# Fitting a minibinder to a LytTR family regulator

Our target was a two-component transcriptional regulator of the LytTR family, from an unclassified Imperialibacter: MKILVVENNSIVASDIVISLSDMGYEVVKWVKTGKEALEAVHELAPDLIIMDINLDGPMDGIQAAELVSKIQLVPIIYLTAYSDNTTFERAKKTHPFAYLVKPFVEKDLGFAIDLAIDNFSKQPQASTITTSPTEHLVLDAVFLKVNKHYIKILLRDILYVQAERSYCKVFTVEKIHLLTMSLHTFETKLNSQDFVRVSRSALVNIHHVDSFENHSVWLGDQEIRISRSFQDAFQSKFLSI

Our starting binder had 67 residues, with two helices joined by a loop: MDREVLEKLLAIVESMIEDSMPILREMAPIRYEEGNPGNYSEPENQLYVVFRDLKKMKRRLERELAQ

This is the structural model for those sequences.
């Protein structure tokens, strides 16, 4: 996961970068102004932005975040001072994904990232329809938490998901990811019409289906059984309009 | 270094982090309002550097204790 840090104080920025690196995240760039943030978003396509509200120059972090949302759907965490209530109230009106209060410890940063990704995942459908009418962004990715940090996986790269007692196996074109969640929870967070349940234990990406019959679906050489109660829902995905 | 010594040092570092947080919170409005590019000689920036370095030391100690 690629993170952009927008912070005008180099000592605070250093603290953020060190903390993110220690958590296993990549900081692709640190910039000091809203203009540089917009340039970096365009050039580097970050997966998450940590944005100080108080920036150098004519553009503050709130204004920069508004302009970023016109370019790309990306989770934004606002940095705010503990006692800056006026700035905080302005930030609340923009419906941000999360806040981080300075100074912070690693736990606070981890919680802010979790909250930002959770809120981003809950609203992509409504936010996309309401705030970005036609110009940009089909949300085609999901954030998966692996070993205490997030990775971004494109939906088209997910072949199928298989439930294992206490976790899910997410089979992708590159590798298998293990997640500590139920298949139902994963399906709900994914919220995609491109994925269909074929049993209590399997969720299949319809774009990777090569063939199927009443009791089985094939993705290349991989056969996945279709349970009887799921056959109608599965077949309905292939009765196109 | 002896494990018991590492554990005592970790406890001291954790206490220093906790004690410094309220002080840094009181100083934060001045630091952020000035738009300071990180002037290392200013007392509030020096205290923040100490705080950052304490967090770094804590992480190092935790890794050593996990071995």
């Amino acid at each position: 996961m690629k993170i952009l840090v927008v912070e005008n104080n180099s000592i605070v920025a250093s603290d953020i970068v060190i903390s993110l690196s220690d958590m296993g995240y990549e900081v692709v760039k640190w910039v000091k102004t809203g203009k540089e943030a917009l340039e970096a978003v365009h050039e580097l396509a970050p997966d998450l932005i940590i944005m100080d509200i108080n920036l150098d120059g004519p553009m503050d972090g709130i204004q920069a975040a508004e302009l970023v949302s016109k370019i790309q759907l990306v989770p934004i965490i606002y940095l705010t001072a503990y006692s800056d209530n006026t700035t905080f109230e302005r930030a609340k009106k923009t419906h941000p994904f999360a806040y981080l209060v300075k100074p912070f410890v690693e736990k606070d940063l981890g919680f802010a990232i979790d909250l930002a990704i959770d809120n981003f995942s809950k609203q992509p459908q409504a936010s996309t329809i309401t705030t970005s009418p036609t110009e940009h962004l089909v949300l085609d990715a999901v954030f998966l938490k692996v070993n205490k940090h997030y990775i971004k996986i494109l939906l088209r790269d997910i072949l199928y998901v298989q439930a294992e007692r206490s976790y899910c196996k997410v089979f992708t074109v590159e590798k298998i990811h293990l997640l500590t969640m139920s298949l139902h929870t994963f399906e709900t967070k994914l919220n995609s019409q491109d994925f269909v349940r074929v049993s209590r234990s399997a969720l299949v990406n319809i774009h990777h289906v090569d063939s199927f019959e009443n009791h089985s679906v094939w993705l290349g050489d991989q056969e996945i059984r279709i349970s009887r109660s799921f056959q109608d829902a599965f077949q309905s995905k292939f009765l196109s309009i | 270094m002896d494990r018991e010594v590492l554990e005592k040092l970790l406890a001291i570092v954790e206490s220093m982090i906790e004690d410094s947080m309220p002080i840094l919170r009181e100083m934060a409005p001045i630091r952020y309002e000035e738009g300071n590019p990180g002037n290392y000689s200013e007392p509030e920036n020096q205290l923040y550097v100490v705080f950052r370095d304490l967090k770094k030391m804590k992480r190092r100690l935790e890794r050593e204790l996990a071995q």

The target site offered nonpolar side chains at I11, V12, I18 and P103 to V105, alongside asparagines such as N8 and N54 and acids such as D15, D22 and E106. Every structure and binding effect that follows was inferred by computation, not measured. A script made each variant from the best design so far, which I'll call the parent sequence.

## The two helices and their connecting loop

Per the model, K56->Q + L61->I probably left recognition of the target unchanged. These mutations removed a charge and reshaped a nonpolar side chain in the binder's second helix. Neither the starting binder nor this variant could be placed reliably on the target, and the parent sequence stayed.

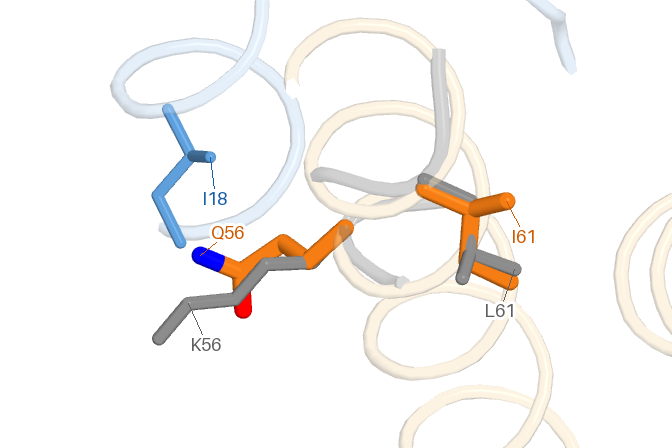
Binder mutations K56->Q + L61->I near target I18, with old side chains in gray, new ones in orange and target residues in blue. Only one of the repeated predictions is pictured each time, with dashes for its possible hydrogen bonds; the text goes by what most predictions agree on, which may be fewer bonds.

The predicted interaction of the K55->I variant lost strength against the parent sequence. A flexible, positive side chain on the second helix became branched and nonpolar. That might have suited an acidic site less well, but without a dependable pose this was only a guess.

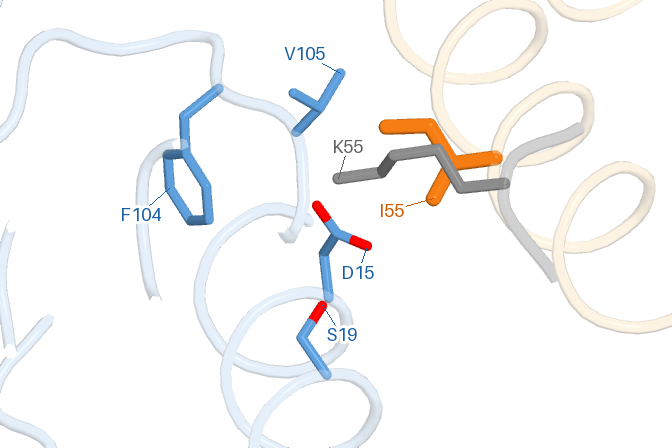
Binder mutation K55->I with target D15, S19, F104 and V105.

Against the target, the R25->L variant was predicted to perform worse than the parent sequence. It too traded a positive charge for a hydrocarbon, this time on the first helix. Placement remained uncertain, so I couldn't tie the loss to a contact.

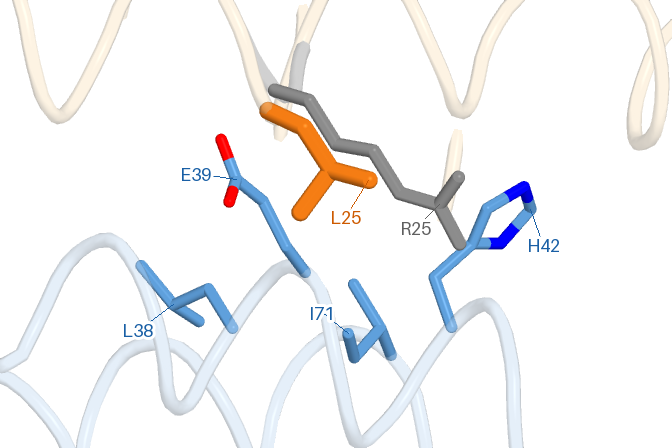
Binder mutation R25->L, with the old binder laid onto the new pose, beside target L38, E39, H42 and I71.

After L24->M + F51->L, the binder was expected to bind much as before. Both positions, one on each helix, stayed hydrophobic. No trustworthy pose emerged, and neither mutation was kept.

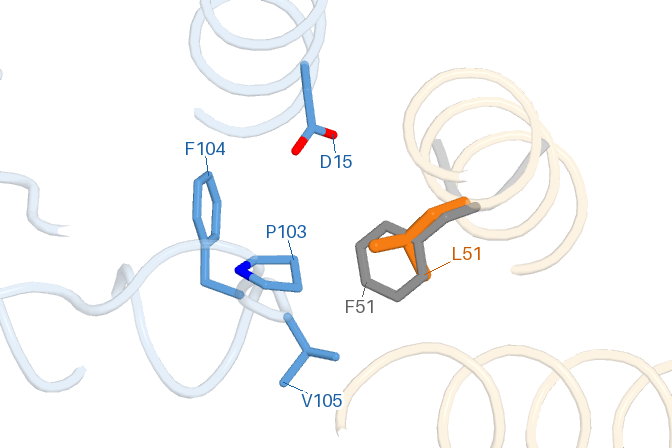
Binder mutation F51->L with target D15, P103, F104 and V105.

Per the model, N36->A + Y40->K + R59->Q probably impaired recognition. The binder's loop lost an amide and an aromatic ring, and its second helix lost a charge. With the pose still unresolved, I couldn't single out a cause.

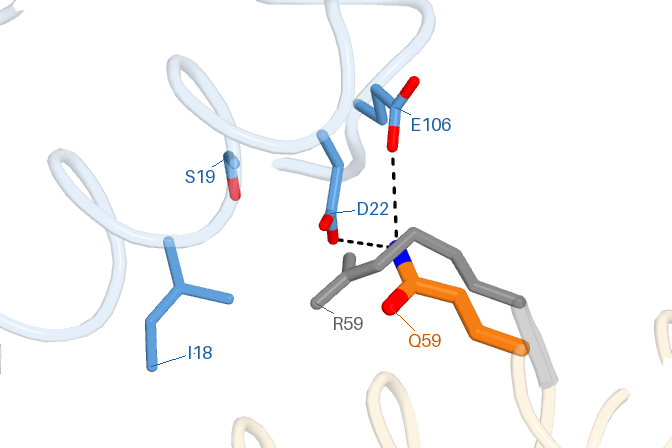
Binder mutation R59->Q with target I18, S19, D22 and E106.

The modelled interaction of the G38->S + V49->A variant gained strength, and it became the parent sequence. Now we had a pose to read. Binder S38, in the loop, only grazed target N8, while A49 on the second helix rested against target I11. Perhaps the smaller alanine let that helix settle closer, though this variant didn't separate the two mutations.

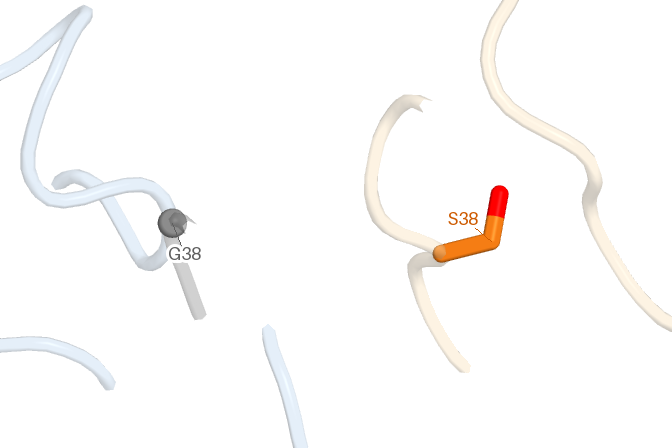
Binder mutation G38->S, with the old binder laid onto the new pose and no target residue close enough to draw.

## The contact at target I18

The K56->Q variant performed far better than the parent sequence in the prediction, and was carried forward. Lysine and glutamine both lay against target I18, so the new contacts appeared elsewhere. Binder M21 met target F104 and V105, and the backbone of binder S38 replaced binder N39 in hydrogen bonding to target N8.

A neutral side chain may have sat more comfortably beside isoleucine. Recall that this mutation had made no apparent difference when paired with L61->I in the starting binder, so its value probably depended on the surrounding sequence.

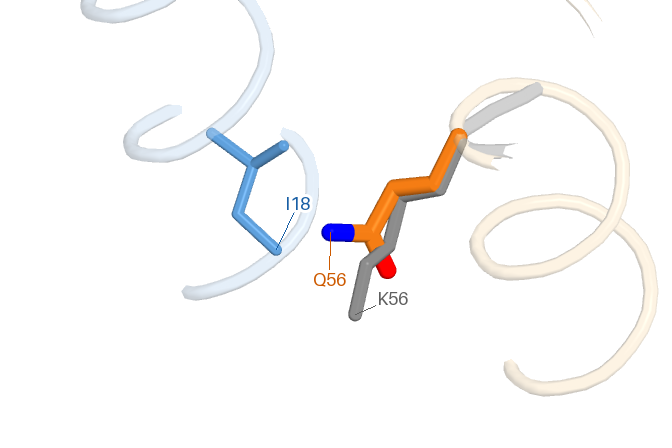
Binder mutation K56->Q beside target I18.

## The rim and the positions behind it

After L9->M, the binder was expected to bind far more loosely. Neither side chain at this first-helix position kept in contact with the target. Yet binder M21 left target F104, and hydrogen bonds vanished between binder Y32 and target N54 and between the binder's S38 backbone and target N8. My inference was that leucine supported the interface through the binder's own fold.

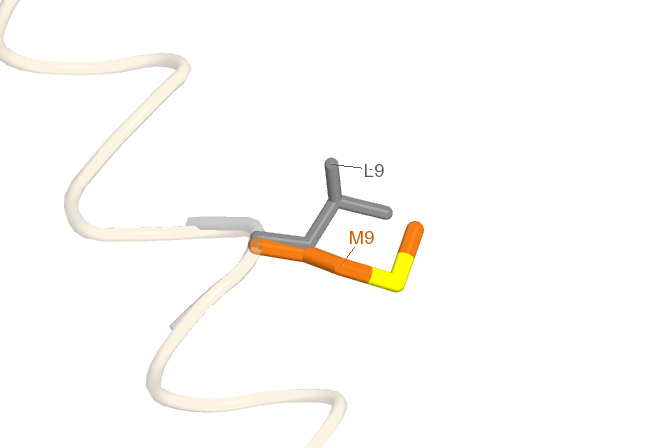
Binder mutation L9->M, with no target residue near enough to show.

Per the model, P29->A + L61->I + E64->A probably enhanced recognition, and all three entered the parent sequence. Binder P29 had leaned on target Y82, whereas alanine just brushed target S83. Binder positions 61 and 64 had no lasting target contact before or after, and binder A49 lost its contact with target I11. Replacing proline may have relaxed the first helix, but no mutation earned separate credit.

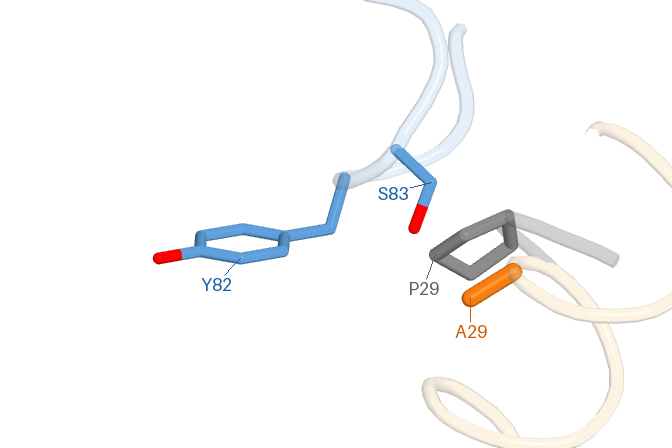
Binder mutation P29->A with target Y82 and S83.

The computed interaction of the A11->G + R60->E variant lost a great deal of strength. Neither position engaged the target steadily, but binder Y32 left target N54 and A81 and hydrogen bonded to target D84. Binder S38 traded its bond to target N8 for one to the backbone of target N54. A new salt bridge between binder R63 and target D22 evidently didn't compensate. Glycine may have loosened the first helix, or the charge reversal may have disturbed the second.

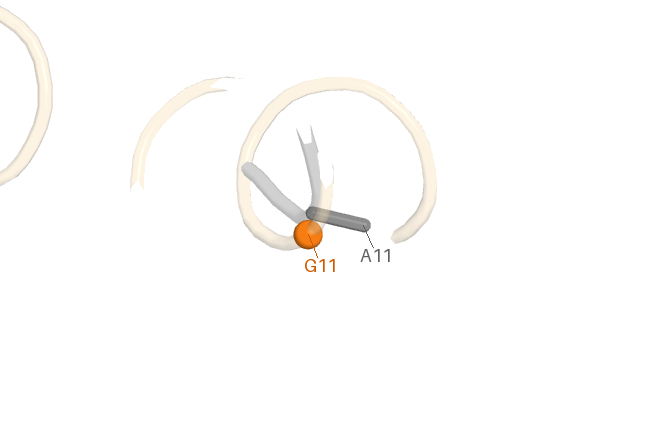
Binder mutation A11->G, with no target residue within drawing distance.

Against the target, the Q46->A variant was predicted to perform on par with the parent sequence, and wasn't adopted. Neither residue at this second-helix position made a persistent target contact, which fitted a dispensable side chain.

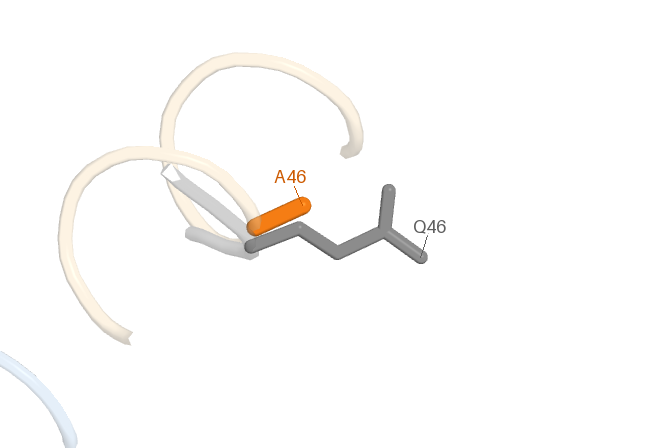
Binder mutation Q46->A, with no target residue close enough to appear.

## The central face around target D15 and P103

After Y32->H + Y48->R + R52->G, predicted binding was far looser. At binder position 32, histidine hydrogen bonded to target D84 but gave up target N54 and A81. Binder Y48 had covered target I11, V12, D15 and P103, while arginine only skimmed that area. Binder R52 had hydrogen bonded to target S14 and lain along S14, D15 and I18, while glycine scarcely reached D15. All three positions lost contacts, so each could have contributed.

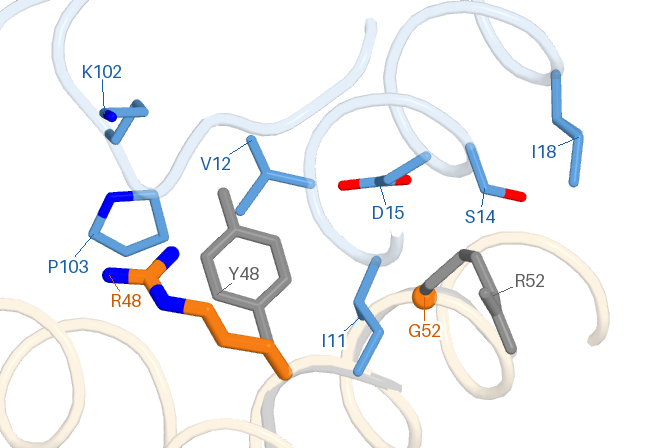
Binder mutations Y48->R + R52->G with target I11, V12, S14, D15, I18, K102 and P103.

Per the model, L24->V probably impaired recognition severely. Both side chains sat against target P103, but binder Y32 and S38 lost their hydrogen bonds to target N54 and D56, respectively, and binder Y40 left target N9. New bonds ran from binder R25 to the target's P103 backbone and from the binder's S38 backbone to target N9. Valine, shorter and less suited to a helix, may have shifted the binder while maintaining its own contact.

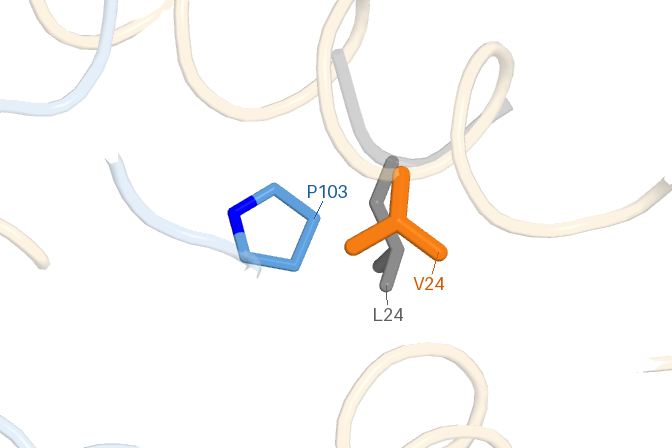
Binder mutation L24->V against target P103.

## The target loops around N54 and Y82

The modelled interaction of the S38->G variant kept the strength of the parent sequence, which retained serine. Glycine preserved the backbone hydrogen bond to target N8 and dropped the bond to target D56, so the hydroxyl seemed optional. That hinted that V49->A had mattered more in the earlier pair, although the background had since changed.

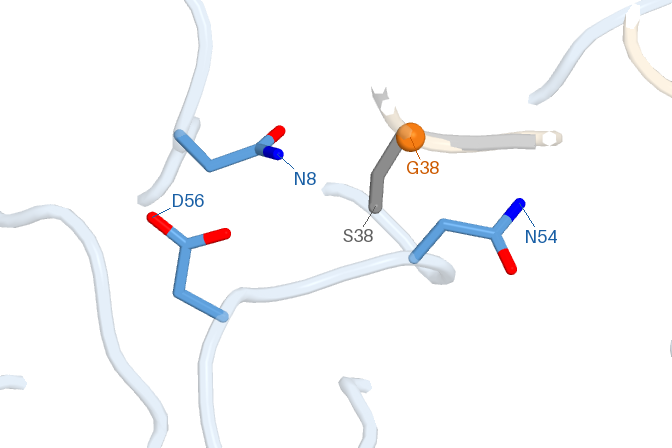
Binder mutation S38->G with target N8, N54 and D56.

Against the target, the A29->W variant was predicted to perform far worse than the parent sequence. Where alanine had lightly touched target S83, tryptophan pressed against target Y82, and binder Y32 lost its hydrogen bond to target N54. The bulky ring may have displaced that nearby binder tyrosine. Notice that proline had also contacted target Y82, and the design with alanine outranked both.

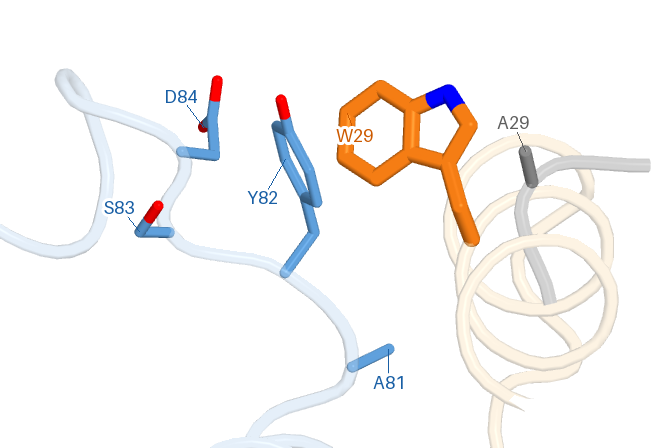
Binder mutation A29->W with target A81, Y82, S83 and D84.

## The whole interface

The best design carried P29->A + G38->S + V49->A + K56->Q + L61->I + E64->A. It had a confidently modelled interface and was predicted to bind far better than the start.

Its sequence was: MDREVLEKLLAIVESMIEDSMPILREMAAIRYEEGNPSNYSEPENQLYAVFRDLKQMKRRIERALAQ

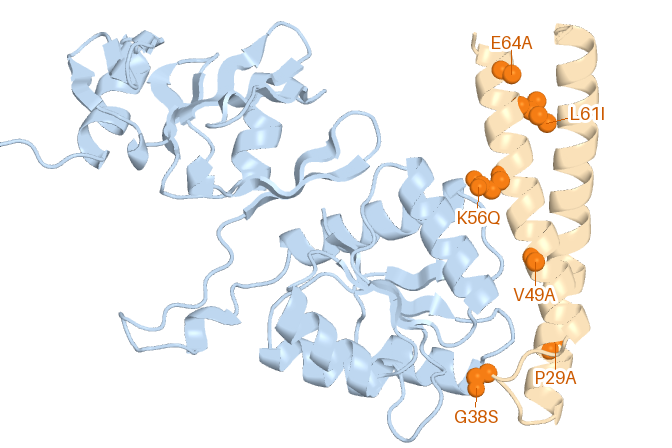
The final complex, with the target in pale blue, the binder in pale orange and side chains that differ from the start as orange spheres.

So what did this target want? The predictions favored substantial nonpolar side chains at the center. Binder M21, L24 and F51, joined by R25, covered the target's P103 to V105 loop, and binder Y48 reached from there to target I11 and V12.

Around them, the favored design used long, positive side chains: binder R52 at target S14 and D15, and binder K55 and R59 in salt bridges, the former with target D15 and the latter with target D22 and E106. Beside target I18, however, neutral glutamine was preferred to lysine at binder position 56.

At the polar edge, binder Y40 and N45 hydrogen bonded to target K102 and N9, respectively, and either serine or glycine at binder position 38 supplied a backbone bond to target N8. The predictions especially favored designs in which binder Y32 bonded to target N54. That bond disappeared in every large loss, although no variant tested it alone.

Finally, the predictions favored designs with small residues at binder positions 29 and 49. They argued against tryptophan at 29, valine at 24, isoleucine at 55 and leucine at 25, and against assuming that a residue away from the target, like binder L9, was free to change.